Biochemist: A phenylalanine on a helix of our target faces the binder, close to two proline-containing loops. The target is a lipocalin-like domain-containing protein from a Bacteroidales bacterium, possibly just one domain of it.

Target sequence: MRNTICLSIITTVLLLTACSKDKKSERFRLLTTPVWVSESILVDGEEAAGDWDFLNEFTGEAKFNEDGTGSFGSFTGQWRFNEAETEITITTETMPLPIVTIIIELTSERLEISTVTLNPKNPSESAEVTMIFKTR

Starting minibinder, 71 residues: NKIEEIFARALESIKKKAEKSEQYQEYYEKVKELFEEYKKAEKDPDADEEEIKRLARMLRIAIMAAASFLQ

Folding the sequences together gives this model.
């Protein structure tokens, strides 16, 4: 009879612990589960080429690990969401500064992010860089 | 040279934004350090051409990182 009370208490603690352990957002799971394969890089809606070839450093694969580490084309480093999970900030050992990106689309099959740079031929002008990935 | 002039103009744009934001001041200084490295390598007659190309790529990525905080 007294073992029934102890079993009840243990069950209640396990449920509370399990509840707190499962607080990963769906957007976190969507981002961190797959390997992302670069499909295209667009500049102001057109395929990046020529003077934009420095962006090829970001082609290939990207992986966002649950521990906040990751790889992003030729770079390795860290990532984080902002509070709203609408932005990804990437920090690497080899880039001197973090890069802030805006999430345009995140599904189980597609990641589309954008950021801003300066036009390499006319640096008084900004350009929008869009990076599009699909799952492997 | 034309490439150096383009980078100098990019740095000037970032510098003007840094005057309006403390966050950009740190970014400007890091991009400027890379630009000084690029200029030094470009003037060095013994510098490896692949190192100069690498510095130019890194400088363009640093400019993008600084610009990613633009409105």
């Amino acid at each position: 009879m007294r073992n029934t009370i102890c079993l009840s208490i243990i069950t209640t603690v396990l449920l509370l612990t399990a509840c707190s352990k499962d607080k990963k957002s769906e957007r976190f799971r969507l981002l961190t589960t797959p390997v992302w394969v670069s499909e295209s890089i667009l500049v102001d809606g057109e395929e990046a080429a020529g003077d934009w070839d420095f962006l090829n450093e970001f082609t290939g694969e990207a992986k966002f690990n649950e521990d906040g580490t990751g790889s992003f084309g030729s770079f390795t480093g860290q990532w984080r969401f902002n509070e709203a999970e609408t932005e990804i900030t990437i920090t690497t050992e080899t880039m001197p500064l973090p890069i802030v990106t805006i999430i345009i689309e995140l599904t189980s099959e597609r990641l589309e992010i954008s950021t801003v740079t300066l036009n390499p031929k006319n640096p008084s002008e900004s350009a929008e860089v869009t990076m599009i990935f699909k799952t492997r | 040279n034309k490439i150096e002039e383009i980078f100098a103009r990019a740095l000037e744009s970032i510098k003007k934004k840094a005057e309006k934001s403390e966050q950009y001041q740190e970014y400007y200084e890091k991009v400027k350090e890379l630009f000084e490295e690029y200029k030094k390598a470009e003037k060095d007659p013994d510098a490896d051409e692949e190192e100069i190309k690498r510095l130019a790529r890194m400088l363009r990525i640093a400019i993008m990182a600084a610009a990613s905080f633009l409105q």

How do the two meet?

Structural biologist: That residue is F54. Binder helix 3 lies across it and reaches the target's M95 to V100 stretch and T115 to L118 strand. Helix 2 meets target P96 and L97, and helix 1 meets the loop around target P123. All structures here are predicted, and effects on binding are computed from them, not measured. Each change is made on the best design so far, the template.

Biochemist: Binder K30, in helix 2, rests against target P96 and L97. What does K30Q do?

Structural biologist: Predicted affinity hardly moves, so the template stays. Glutamine touches the same pair, and binder I6 picks up target K121. The lysine's charge seems dispensable.

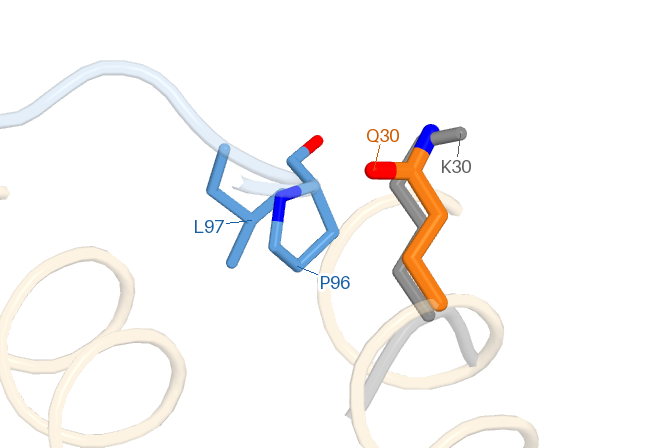
K30Q beside target P96 and L97, with the old side chain gray, the new one orange and target residues blue. These views use one predicted model apiece and draw its polar contacts as dashes; only those that persist from model to model count as bonds in the text.

Biochemist: In helix 3, I61 sits among target F54, E57, F58, F75 and M95. How does I61E fare?

Structural biologist: Computed binding goes down. Glutamate keeps only the packing with M95 and lies near the like charge of E57. Binder S13 gains a hydrogen bond to the target's P123 backbone, and binder M64 trades target T115 for I99. Placing a carboxylate in this largely hydrophobic pocket is probably costly.

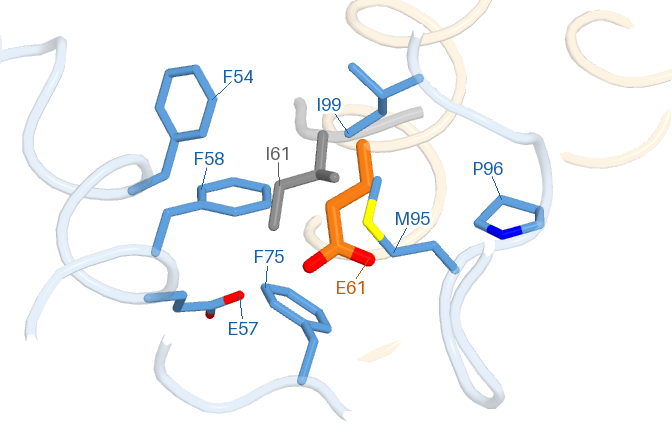
I61E among target F54, E57, F58, F75 and M95.

Biochemist: Near the end of helix 3, F69 touches target V100. What about F69Y?

Structural biologist: It is level with the template by the score and is not kept. Tyrosine touches target P98 as well as V100, but its hydroxyl finds no hydrogen bond across the interface.

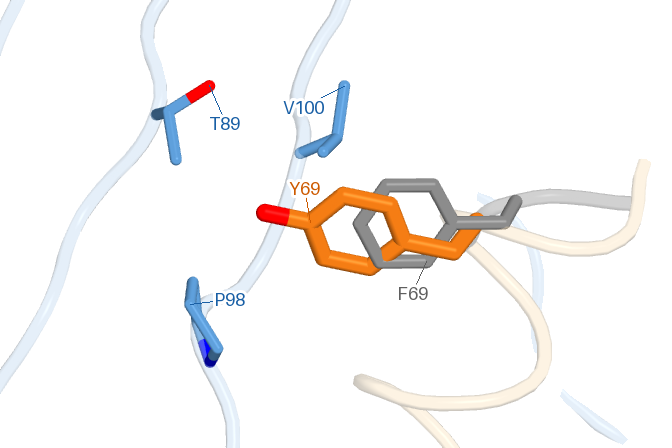
F69Y near target T89, P98 and V100.

Biochemist: A65, also in helix 3, lies against target L97 and I99. What happens with A65F?

Structural biologist: Predicted affinity falls sharply. The complex cannot be placed reliably, so there are no new contacts to describe. Presumably the helix lies too close to the target here to admit a ring.

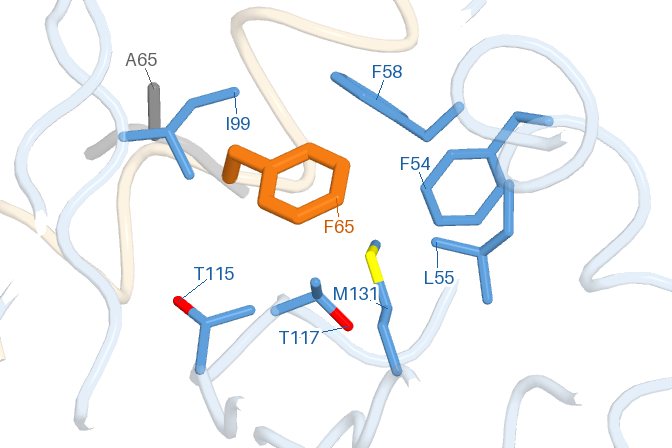
A65F with target F54, L55, F58, I99 and T115.

Biochemist: Back to binder I61, amid the target's phenylalanines, E57 and M95. And I61N?

Structural biologist: That design is predicted to bind far more weakly. Asparagine retains only M95. Binder R60 gains a salt bridge to target E57, while binder M64 loses target T115. Since a neutral polar residue also suffers, lost hydrophobic packing probably matters more here than charge repulsion.

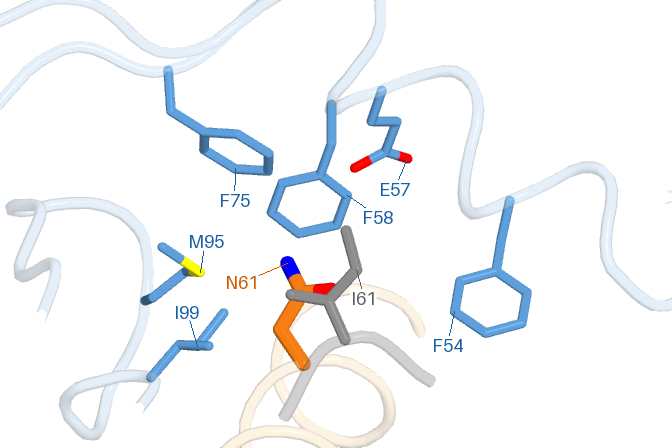
I61N among target F54, E57, F58, F75 and M95.

Biochemist: In helix 1, I6 leans on target P123. Does I6V matter?

Structural biologist: Computed binding is essentially unchanged, and isoleucine stays. Valine touches target P120 instead, apparently exchanging one modest proline contact for another.

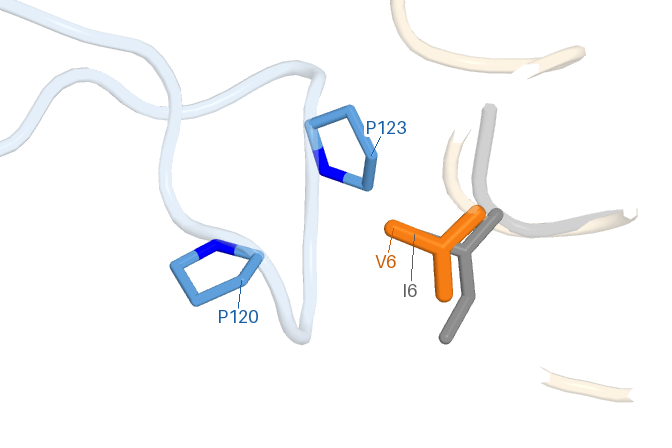
I6V near target P120 and P123.

Biochemist: Further along helix 1, S13 only grazes target L118 and P123. What comes of S13R?

Structural biologist: Predicted affinity rises, and this design becomes the template. Arginine lies along target L118 and hydrogen-bonds to S126 and the backbone of P123 and S124. Binder I6 also gains target K121. The long side chain probably spans a gap that serine cannot, bringing several donors to the loop's oxygen atoms.

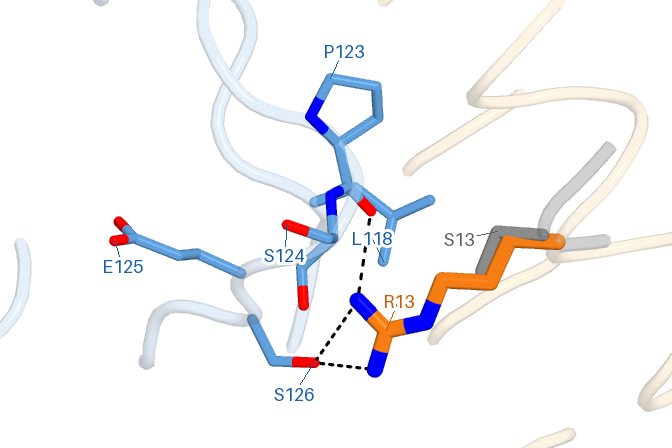
S13R beside target L118, P123, S124 and S126.

Biochemist: M64, in helix 3, contacts target L55, F58, T115 and T117. How does M64V compare?

Structural biologist: It is inferior by the score. Valine keeps T117 and touches target F54, but loses L55, F58 and T115. A short, branched side chain seems unable to bridge the target's helix and strand as fully as methionine does.

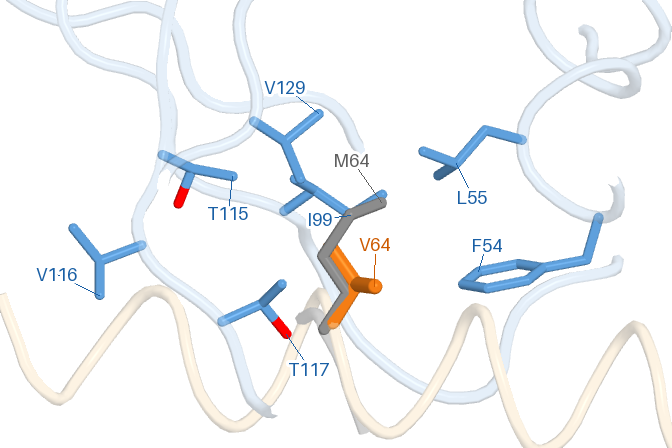
M64V among target F54, L55, T115 and T117.

Biochemist: One turn on, binder A67 meets target T117 and L118. What does A67M give?

Structural biologist: The change is computed to be favorable and joins S13R in the template. Methionine keeps both contacts and adds target V116, though binder Y27 loses target P98. The flexible, nonpolar chain probably covers more of the strand.

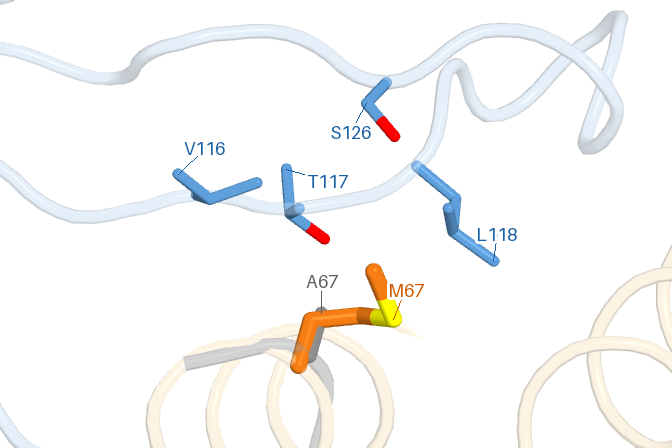
A67M against target V116, T117 and L118.

Biochemist: R60, in helix 3, lies against target F54. What about R60M?

Structural biologist: Computed binding goes down steeply. Methionine still touches F54, while binder I6 shifts from target K121 to P120 and binder A10 loses target P123. Those small differences don't explain so large a drop. Arginine's charge might suit the aromatic ring or nearby target E57, but that is conjecture.

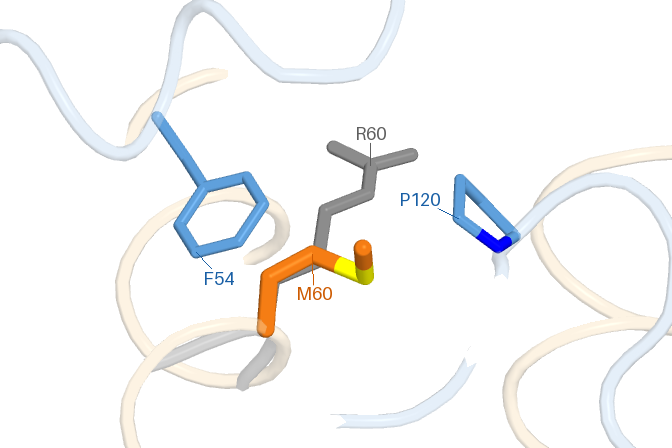
R60M near target F54 and P120.

Biochemist: Binder K30 still rests on target P96 and L97. What is the effect of K30R?

Structural biologist: Predicted affinity holds steady, so lysine remains. Arginine keeps both contacts and adds a hydrogen bond to the P96 backbone, which may merely replace one to water. Lysine, glutamine and arginine seem to serve equally.

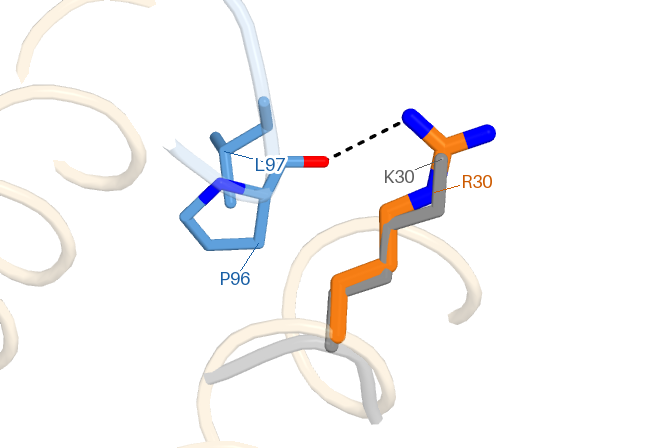
K30R beside target P96 and L97.

Biochemist: In the current template, binder F69 touches target P98 and V100. How does F69L do?

Structural biologist: This design is predicted to bind more tightly, and the template now carries S13R/A67M/F69L. Leucine touches target L97 and P98, giving up V100, and binder M67 loses target V116. Leucine may fit this loop better than either aromatic ring, although the contacts alone don't settle it.

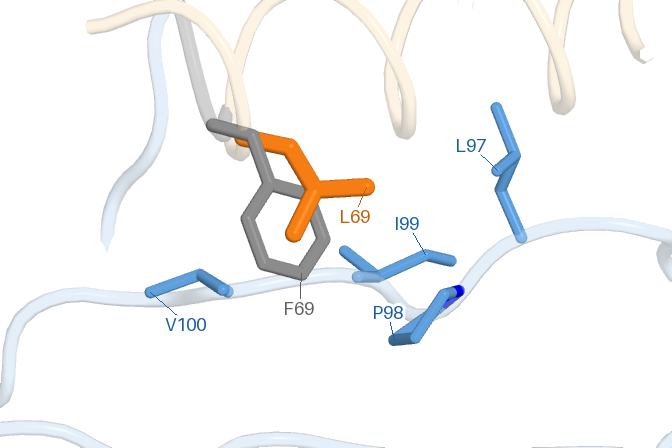
F69L beside target L97, P98, I99 and V100.

Biochemist: Binder I6 now contacts target K121 and P123. And I6Y?

Structural biologist: The score barely distinguishes it from the template, which stands. Tyrosine runs along the target loop from N119 to P123 and hydrogen-bonds to the N119 backbone. Binder R60 gains a bond to the target's P120 backbone, while binder A10 loses P123. The added contacts bring no evident benefit, perhaps because burying this polar loop costs as much as it returns.

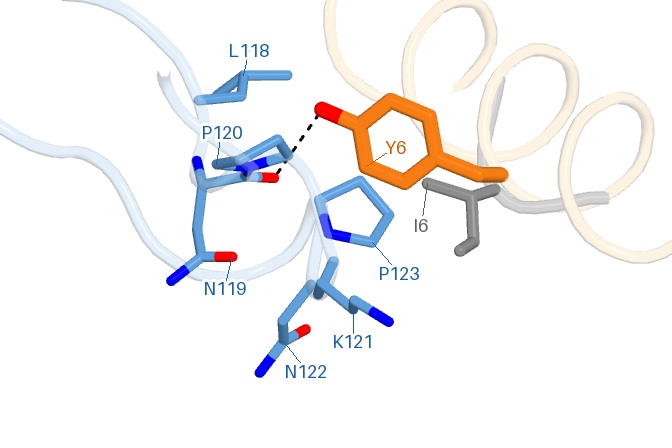
I6Y along the target residues from L118 to P123.

Biochemist: What if binder I61, surrounded by target F54, E57, F58, F75 and M95, takes the change I61F?

Structural biologist: That is computed to be unfavorable. The ring keeps all those neighbors and adds target L55, but binder M64 loses target F58, which suggests crowding. Taken with glutamate and asparagine, this implies that the pocket selects for shape as well as hydrophobicity.

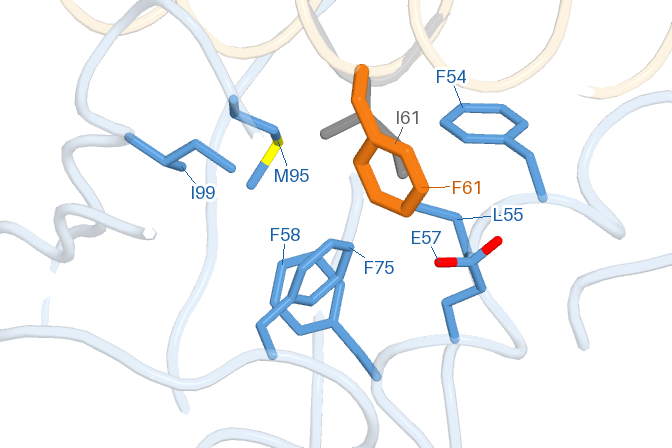
I61F among target F54, L55, F58, F75 and M95.

Biochemist: Binder A65 still faces target L97 and I99. What does A65S do?

Structural biologist: Computed binding stays about where it is, and alanine is retained. Serine keeps both contacts and hydrogen-bonds to the L97 backbone, while binder M64 gains target I99. Set beside phenylalanine, this suggests that small size matters more here than polarity.

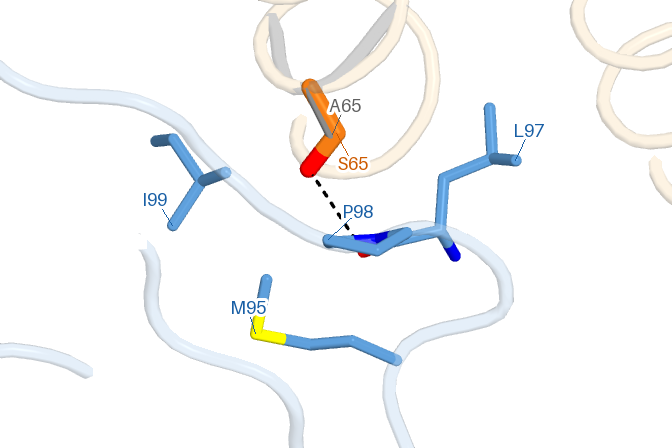
A65S near target M95, L97, P98 and I99.

Biochemist: R57, in helix 3, touches target F54 and forms a salt bridge with the target's E57. How does R57K fare?

Structural biologist: It is computed to be roughly neutral and is not carried forward. Lysine preserves the salt bridge and the F54 contact, and also lies against E57. Either positive side chain appears adequate.

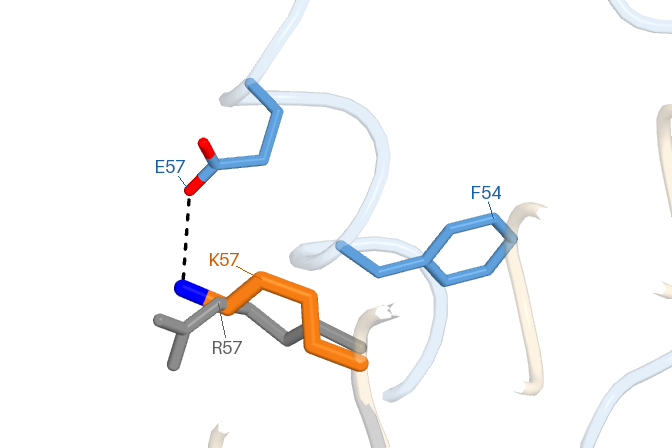
R57K beside target F54 and E57.

Biochemist: A10, in helix 1, sits against target P123. What happens with A10W?

Structural biologist: Predicted affinity falls. Tryptophan touches target L118, N119, P120 and P123 and hydrogen-bonds to the N119 backbone, but binder I6 loses both target K121 and P123. The bulky ring may wedge that part of the helix away from the loop.

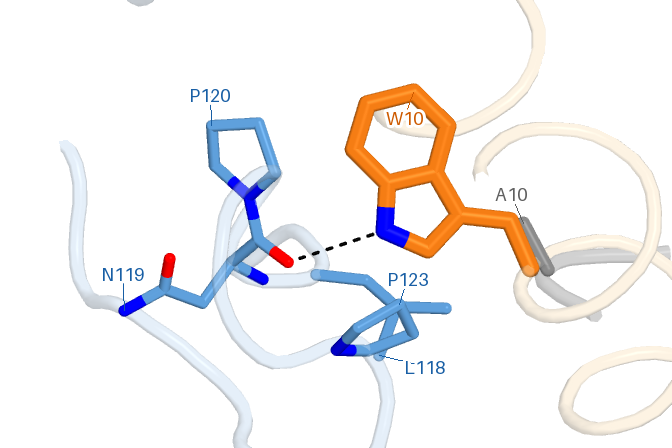
A10W beside target L118, N119, P120 and P123.

Biochemist: Its neighbor, binder R9, hydrogen-bonds to target N122 and touches P123. What about R9G?

Structural biologist: The design is predicted to bind about as tightly as the template, which is unchanged. Glycine loses the hydrogen bond and scarcely reaches P123. Binder A10 also loses P123, while binder R13 gains packing with target S124. The bond to N122 apparently contributes little.

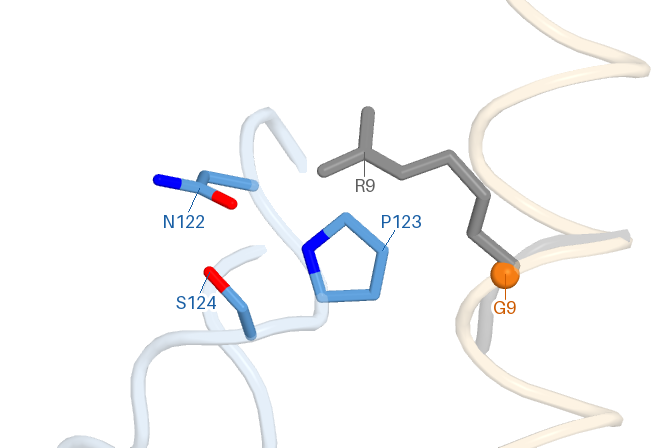
R9G near target N122, P123 and S124.

Biochemist: Which design comes out best overall?

Structural biologist: S13R/A67M/F69L is far superior to the start by the score, and its interface is predicted with confidence.

Its sequence is: NKIEEIFARALERIKKKAEKSEQYQEYYEKVKELFEEYKKAEKDPDADEEEIKRLARMLRIAIMAAMSLLQ

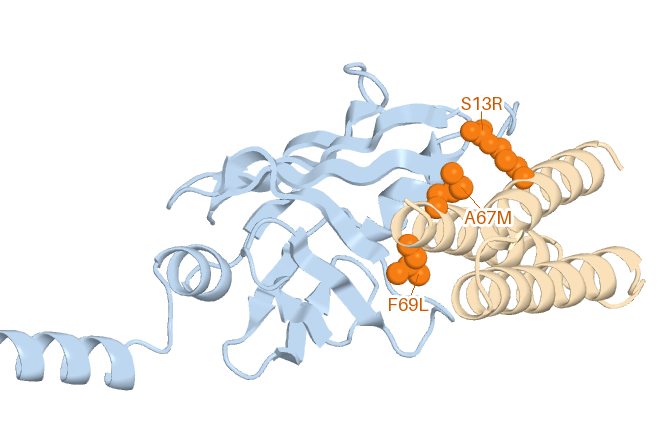
The whole final complex, with the target pale blue, the binder pale orange and the side chains of S13R/A67M/F69L as orange spheres.

Biochemist: So what does this target want from a binder?

Structural biologist: The predictions favor a closely fitted hydrophobic face on binder helix 3. That means isoleucine at 61 for the pocket lined by target F54, F58, F75 and M95, methionine at 64 to reach from the target's helix to its strand, and a small residue at 65. They also favor methionine at 67 over target T117 and L118, and leucine at 69 against target L97 and P98.

Around that core, they favor arginine at binder position 60 beside target F54, and arginine at 13 to bond with the target's P123 to S126 stretch. Either arginine or lysine at binder position 57 pairs with target E57. Binder positions 6, 9 and 30 tolerate the changes tried.

They argue against polar or aromatic replacements at binder position 61, large rings at 10 and 65, valine at 64 and methionine at 60. Extra contacts alone are a poor guide: the predictions favor side chains that suit the available space and leave their neighbors well seated.